# Antibody Fv variants against a bacterial HIT domain protein

The starting design was an antibody Fv modelled against a HIT domain-containing protein from Pseudomonadota. All structures and binding changes were computed, and none was checked by experiment.

Target sequence: MSPSAWSLHPTLEKDTISIGDLPLSRVLVIKDANYPWLLLVPRRPDAVEIIDLNEIEQAQLTTEINRVARALKEITKPDKLNIAALGNVVPQLHVHIIARRTTDAAWPRPVWGAVPPLAHDPQEVEAFIAALRRKIWLS

Starting design: VH: EVQLVQSGAEVKKPGASVKVSCKASGYNFTDNSMHWVRQAPGQGLEWIGGIAPGTGRTVYRRKFQGRVTMTADTSTSTVYMELSSLRSEDTAVYYCARWDPIQGLDVWGQGTLVTVSS VL: DVQVTQSPSSLSASVGDRVTITCRSSQSLFMIDGGNRLSWYLHKPGKAPQLLIYEGSSRYSGVPDRFSGSGSGTDFTLTISSLQPEDFATYYCMQPYMAPLTFGQGTKVEIK

Predicted starting complex, target first:
């Protein structure tokens, strides 16, 4: 389910690192080293809300959220996951999956705006992505 | 009203350390990170780093890594910035500034002049 | 690191003049779930910097209507519609898009 007409919104592309595609969603890492922070973007043209997806697509999205969330939880062993969809600035439907620690920069608040985003160390983010790919696609 | 009140001016020799304080009032201290910005004579503004007071998490600009330490005391609503191995080019006015999620660096302290001279 | 560059470095103007200052970023400052991450500050000698504009175009509380910000992405403008005696200062843009936070080099607005 990857229509050739779909494209990732330029702002999402700029602010993330793509790590792979599931049947419905592209999986991305947010460029903010303060948190292990993933996005899923359903590759459905013109989708801005979850309810723009039909019921089969919504069930598939839930399956993909669960798969990615379990991988993130196993790799990072967080105190909590936060899963949310916003879209007030970039309306293309995207779902956040964020590993939270009681020691992170924003705890207990939502991560949005809590501190300035922080660039990743290239070696650390490459290792994180490799671990995610293995858990999501090879396990 | 939100206020940030900094410690007084300091004169230091090269190689010494300085510790500047910034006392916050008028808001819940742990809700916002606190940042430090300096201005050397004739120069622009330069960000040094920041601290999240609730967790103690810090981030420093690379050029200051290893020479700067930021700490927070939640019991007194005070953040500190310590800069070590001082050089003459560290002569500057040092500001603390509160980070707001929407507004960025919205409230600033009055500044602390640090002079480094032999 | 994200760089921001101001133009001009200085200008001379009279009370009542319209003043325009530009800020250009090395990359887009349009942030997902955050909008255009560009701020403008006023700075006078011996005083703390004062926030004027946040998120590219929003006026901070208490800032007079003569100050306005515009632009998006990489190109931003601060406009002072009718310069007042208290507006002679150095103006800085700053990007809160990503650490390290970076300031423009400043634009000194001087009385003609």
């Amino acid at each position: 389910m990857s229509p050739s007409a779909w494209s990732l919104h330029p702002t999402l592309e700029k602010d993330t690192i793509s790590i792979g595609d599931l049947p419905l969603s592209r999986v991305l890492v947010i460029k903010d080293a303060n948190y292990p922070w993933l996005l899923l973007v359903p590759r459905r043209p013109d989708a801005v809300e979850i309810i723009d997806l039909n019921e089969i697509e919504q069930a598939q999205l839930t399956t993909e959220i669960n798969r990615v969330a379990r991988a993130l939880k196993e790799i990072t062993k967080p105190d909590k996951l936060n899963i949310a969809a916003l879209g007030n600035v970039v309306p293309q439907l995207h779902v956040h999956i964020i590993a939270r620690r009681t020691t992170d920069a924003a705890w207990p608040r939502p991560v949005w705006g809590a501190v300035p985003p922080l660039a990743h160390d290239p070696q650390e983010v490459e290792a994180f992505i490799a671990a995610l790919r293995r858990k999501i696609w090879l396990s | 009203e939100v206020q940030l009140v900094q410690s007084g001016a300091e004169v230091k020799k090269p190689g010494a350390s300085v510790k500047v304080s910034c006392k916050a009032s008028g808001y819940n201290f742990t809700d916002n990170s606190m940042h430090w910005v300096r201005q050397a004579p004739g120069q622009g503004l330069e960000w040094i780093g920041g601290i999240a007071p609730g967790t103690g998490r810090t981030v420093y600009r690379r050029k200051f890594q290893g020479r700067v330490t930021m700490t927070a005391d939640t019991s007194t609503s005070t953040v500190y910035m310590e800069l070590s191995s001082l050089r003459s080019e560290d002569t500057a006015v040092y500001y603390c500034a509160r980070w707001d999620p929407i507004q960025g660096l919205d409230v600033w302290g009055q500044g602390t002049l640090v002079t480094v001279s032999s | 690191d994200v760089q921001v560059t101001q133009s001009p470095s200085s200008l001379s103007a009279s009370v009542g003049d319209r003043v325009t200052i530009t800020c250009r970023s090395s990359q887009s400052l349009f942030m997902i779930d955050g909008g255009n991450r560009l701020s403008w500050y006023l700075h006078k000698p011996g005083k703390a910097p004062q926030l004027l504009i946040y998120e590219g175009s929003s006026r901070y509380s208490g800032v007079p209507d003569r100050f306005s910000g515009s632009g998006s992405g990489t190109d931003f403008t601060l406009t002072i519609s009718s310069l007042q005696p208290e507006d002679f200062a150095t103006y800085y843009c700053m990007q809160p898009y990503m650490a390290p936070l970076t300031f423009g080099q400043g634009t000194k607005v001087e009385i003609k």

Binder residues are marked HC (heavy chain) or LC (light chain) and numbered sequentially along each chain.

The heavy chain lay along a long target loop, with CDR-H2 against target T103 to A105 and CDR-H3 against target G113, V115 and P116. CDR-L3 met the same loop further along, while its LC Y97 hydrogen-bonded to K14 and D15 on a target helix. In CDR-L1, LC F30 and LC I32 bridged that helix and target V89 and V90, and LC D33 rested against target W112.

Each variant was compared with the parent sequence, meaning the best design up to that point.

## 1. HC W99M

Predicted affinity (HC W99M): a steep decline from the parent sequence. In CDR-H3, the tryptophan had hydrogen-bonded to the backbone of target G113 and lain against target V115 and P116. With methionine, the complex could not be placed reliably. Methionine has neither the broad ring nor its NH donor, and either loss may have mattered. The tryptophan was retained.

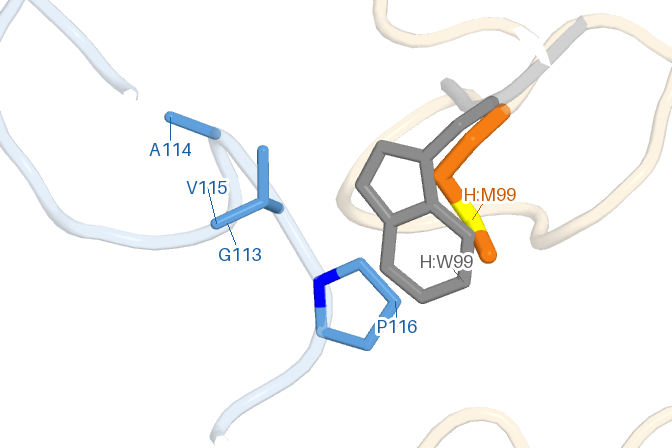
HC W99M laid onto the parent's pose, with the old side chain gray, the new one orange and target G113 to P116 blue. In every panel, a dashed line is a polar contact in that particular model; some don't hold up in repeat predictions, and the text doesn't count them.

## 2. HC P101S

One would expect the HC P101S variant to bind the target more tightly than the parent sequence. Proline and serine both sat against target G113 from this CDR-H3 position, so the contacts did not explain the gain. The variant became the parent sequence.

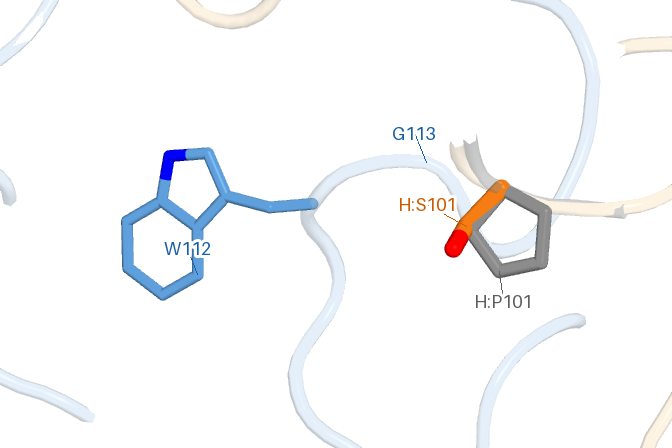
HC P101S beside target W112 and G113.

## 3. LC G35I

Consider LC G35I, which left predicted binding about where it was. This CDR-L1 glycine had only grazed target V89, and isoleucine found no lasting partner. Elsewhere, LC M31 gained a backbone hydrogen bond to target T11 and LC I32 reached target V89. Meanwhile LC F30 lost its hold on both of those residues, and HC W99 lost its bond to target G113. The changes may have cancelled out, and the substitution was not kept.

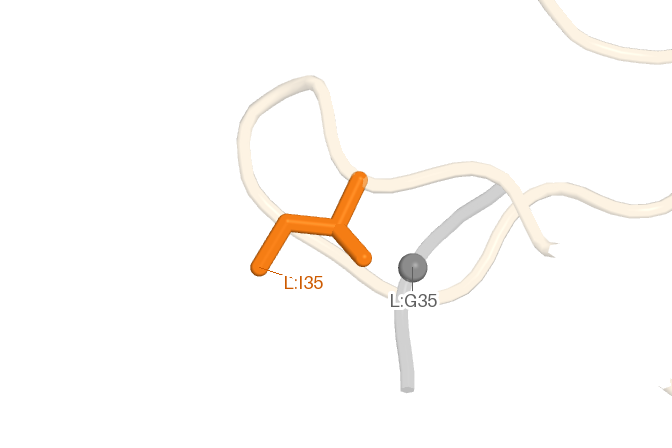
LC G35I, with the old binder laid onto the new pose and no target residue near enough to draw.

## 4. HC A52Q + LC G35T

The thing to know about HC A52Q + LC G35T is that it greatly weakened the modelled interaction. HC A52 in CDR-H2 had fitted against target A105, while LC G35 had merely brushed target V89. No dependable pose emerged. Glutamine may have been too large for the alanine's space, but neither substitution was tried alone. Both were dropped.

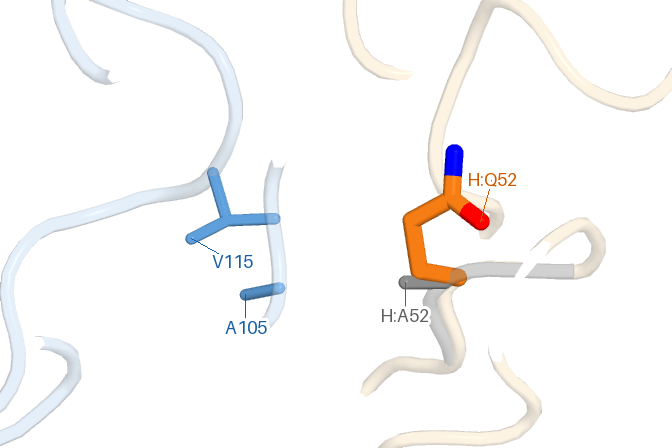
HC A52Q with target A105 and V115.

## 5. LC F30V + LC L101H

Predicted affinity (LC F30V + LC L101H): far below that of the parent sequence. LC F30 had covered target T11 and V89, with its backbone bonded to target K14, and LC L101 in CDR-L3 had met target P116. The variant's placement was too uncertain to yield contacts. Shrinking one nonpolar side chain and making another polar plausibly disturbed both patches, though their shares could not be separated. The parent sequence stood.

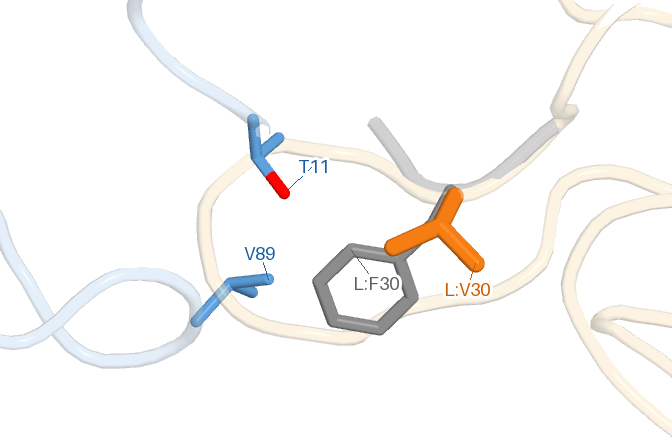
LC F30V laid onto the parent's pose, near target T11 and V89.

## 6. HC T55V + LC S28R

One would expect HC T55V + LC S28R to bind much more weakly than the parent sequence. HC T55 in CDR-H2 had contacted target T103 and D104 and hydrogen-bonded to the D104 backbone. Valine, lacking the hydroxyl, only skimmed that loop, and HC A52 lost touch with target A105.

In CDR-L1, arginine lay against target K14 as serine had. However, the lysine lost its bonds to LC Y97 and the LC F30 backbone and gained one to LC Q27, perhaps displaced by the nearby positive charge. Either site could have been responsible, and neither substitution was kept.

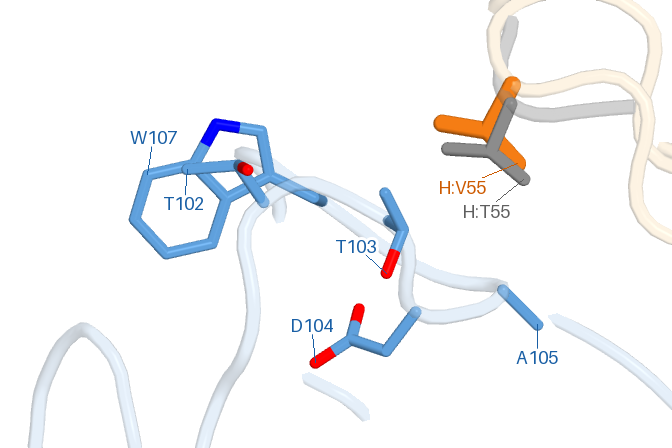
HC T55V with target T102 to A105 and W107.

## 7. LC G35P + LC Y97F

Consider LC G35P + LC Y97F, which sharply worsened predicted binding. LC Y97 had hydrogen-bonded to target K14 and D15, whereas LC G35 had hardly engaged target V89. The variant gave no trustworthy pose. Phenylalanine lacks the hydroxyl that suits those charged residues, and proline may have distorted CDR-L1, so the cause remained open. The pair was set aside.

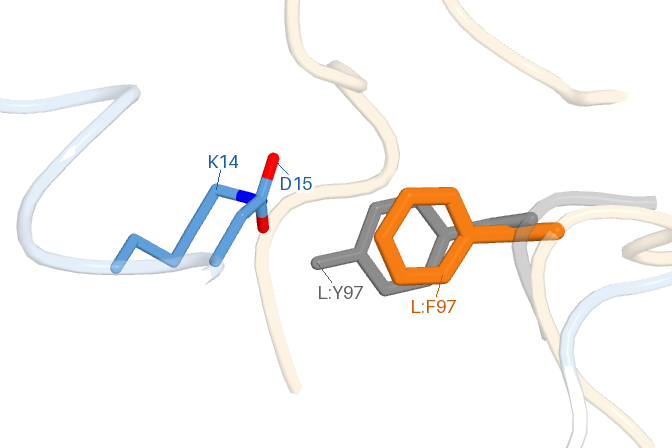
LC Y97F facing target K14 and D15.

## 8. HC D31E

The thing to know about HC D31E is that it left the modelled interaction about as strong as before. In the parent sequence, this CDR-H1 aspartate formed a salt bridge with target R109. The longer glutamate instead lay against the arginine and made a backbone hydrogen bond to it, while LC Y97 lost its packing against target D15. The trade appeared even, and aspartate stayed.

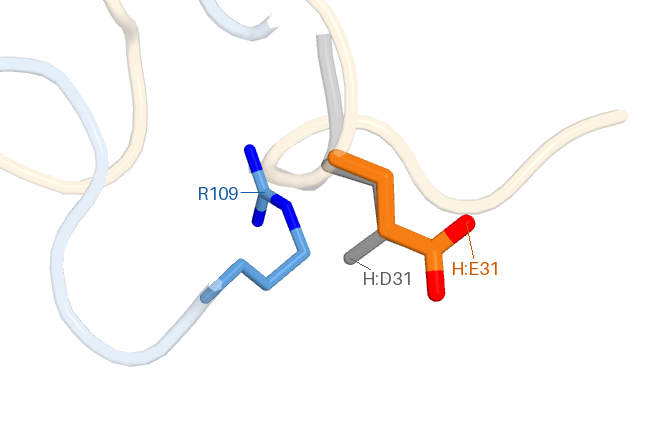
HC D31E next to target R109.

## 9. HC T55Y

Predicted affinity (HC T55Y): no real departure from the parent sequence. Tyrosine stayed against target T103 but gave up both the contact and the hydrogen bond with target D104. That bond therefore seemed dispensable, at least with a large ring present, and its loss alone was unlikely to explain variant 6. Threonine was retained.

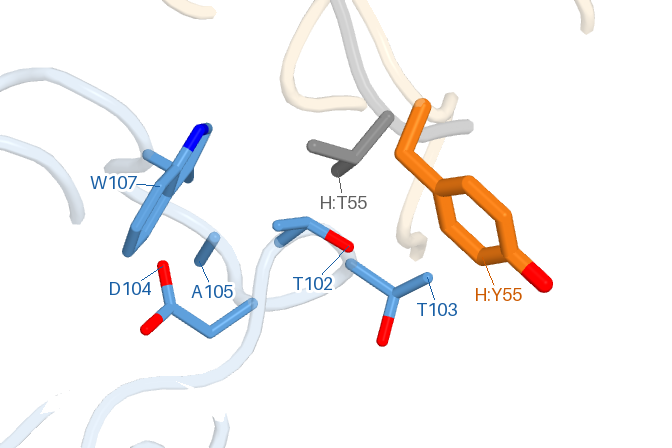
HC T55Y with target T102 to A105 and W107.

## 10. LC F30M + LC I32A

One would expect LC F30M + LC I32A to hold the target far less tightly than the parent sequence. Methionine preserved the backbone bond to target K14, but not the ring's contacts with target T11 and V89. LC I32 had nestled among target T11, L12, D15 and V90, with a backbone bond to D15, while alanine made only glancing contact. Packing was also lost between LC D33 and target W112, and between LC Y97 and target D15. The two bulky side chains probably helped seat the whole loop, and both were retained.

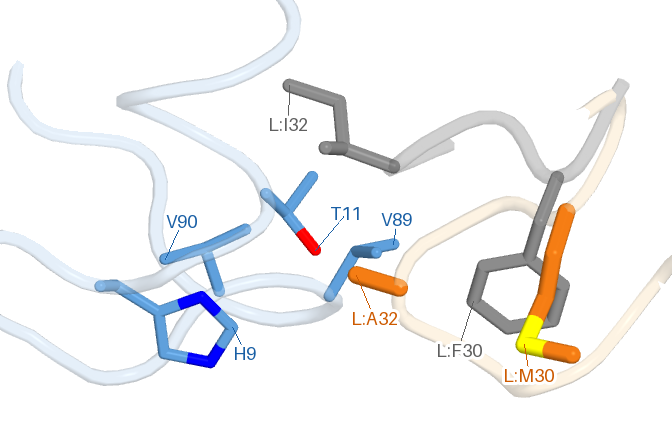
LC F30M + LC I32A near target H9, T11, V89 and V90, with the old binder laid onto the new pose.

## 11. HC G54Y

Consider HC G54Y, which improved predicted binding. The CDR-H2 glycine had made no consistent contact, whereas tyrosine reached target W107 and P108. Aromatic rings pair well with tryptophan and proline, and this new surface apparently outweighed the packing lost by HC V59, LC M31 and LC Y97 against target L118, P117 and D15, respectively. The variant became the parent sequence.

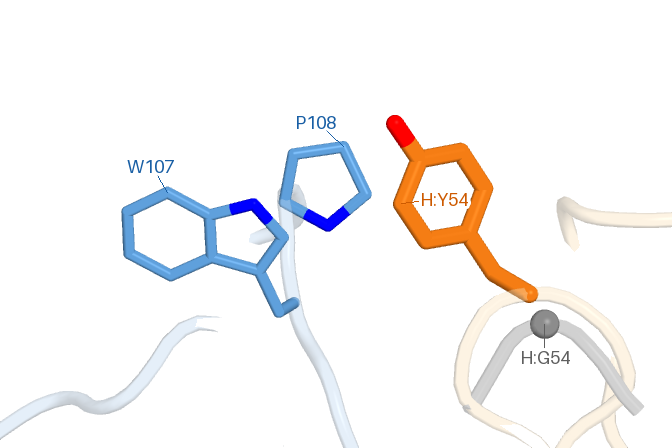
HC G54Y with target W107 and P108.

## 12. HC S101P + LC D33E

The thing to know about HC S101P + LC D33E is that it strengthened the modelled interaction. The restored proline touched target G113, as serine had. LC D33 had contacted and hydrogen-bonded to target W112. Glutamate, one carbon longer, lay against target L86, H96 and W112 and hydrogen-bonded to target H94, H96 and the G87 backbone. HC V59 and LC M31 also regained their contacts.

The added reach seemed the likelier cause, since serine had earlier been favored over proline, but glutamate was never tried alone. Both substitutions were carried forward.

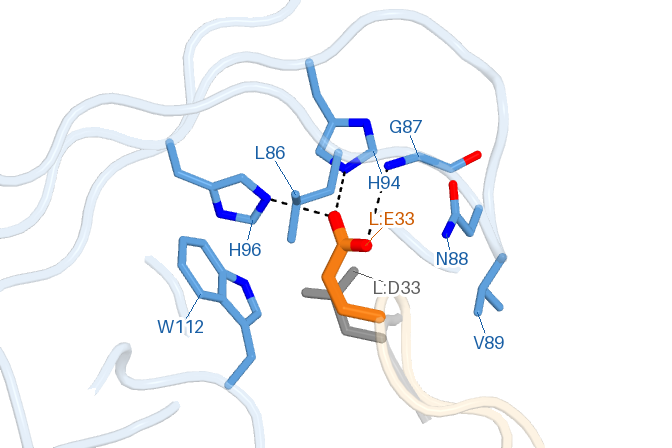
LC D33E among target L86 to V89, H94, H96 and W112.

## 13. LC G34L + LC L101V

Predicted affinity (LC G34L + LC L101V): an improvement over the parent sequence. The CDR-L1 glycine had scarcely reached target V89, while leucine settled against target W112. Valine maintained the nonpolar contact with target P116. HC T55 and HC V59 lost packing against target D104 and L118, respectively. Covering more of the tryptophan may have helped, but the gain could be assigned only to the pair, which entered the parent sequence.

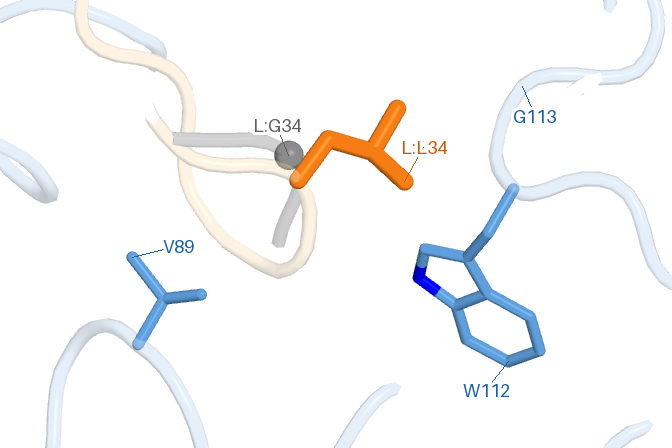
LC G34L with target V89, W112 and G113.

## 14. LC S28D

One would expect the LC S28D variant to bind about as tightly as the parent sequence. Aspartate rested against target K14 just as serine had, and no salt bridge appeared despite the opposite charges. The substitution was not kept.

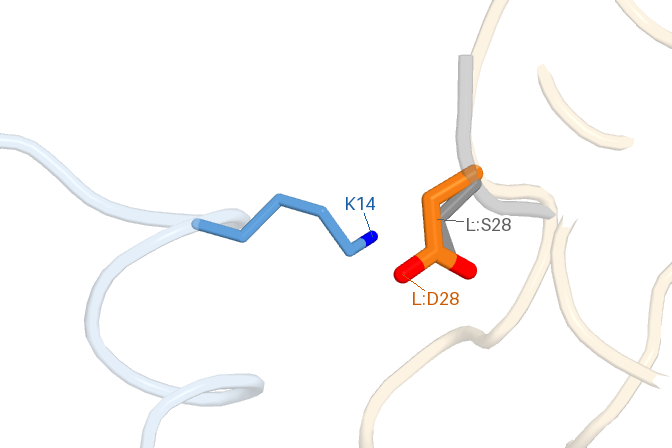
LC S28D beside target K14.

## The best design and what the target favored

Variant 13 was the best overall, with a confidently modelled interface and far better predicted binding than the start. It carried HC G54Y + LC D33E + LC G34L + LC L101V, with HC 101 back at proline.

Final design: VH: EVQLVQSGAEVKKPGASVKVSCKASGYNFTDNSMHWVRQAPGQGLEWIGGIAPYTGRTVYRRKFQGRVTMTADTSTSTVYMELSSLRSEDTAVYYCARWDPIQGLDVWGQGTLVTVSS VL: DVQVTQSPSSLSASVGDRVTITCRSSQSLFMIELGNRLSWYLHKPGKAPQLLIYEGSSRYSGVPDRFSGSGSGTDFTLTISSLQPEDFATYYCMQPYMAPVTFGQGTKVEIK

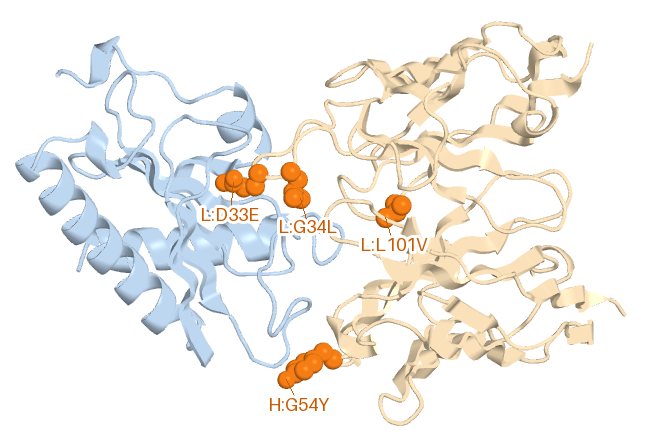
The final complex, with the target pale blue, the binder pale orange and side chains that differ from the start as orange spheres.

Along the target's long loop, the predictions favored aromatic side chains: HC W99 at target G113, V115 and P116, and HC Y54 at target W107 and P108. At the helix, they favored bulky nonpolar LC F30 and LC I32, with LC Y97 offering a hydroxyl to target K14 and D15. The best design also extended LC E33 to target H94 and H96, and placed aliphatic LC L34 and LC V101 against target W112 and P116. These light-chain preferences all rested on paired substitutions.

HC 31, HC 55, LC 28 and LC 35 each tolerated a substitution without predicted benefit. The predictions argued against exchanging HC W99 for methionine. Less directly, they argued against shrinking LC F30 and LC I32, removing the LC Y97 hydroxyl, enlarging HC A52, or introducing valine at HC 55, arginine at LC 28, proline at LC 35 or histidine at LC 101.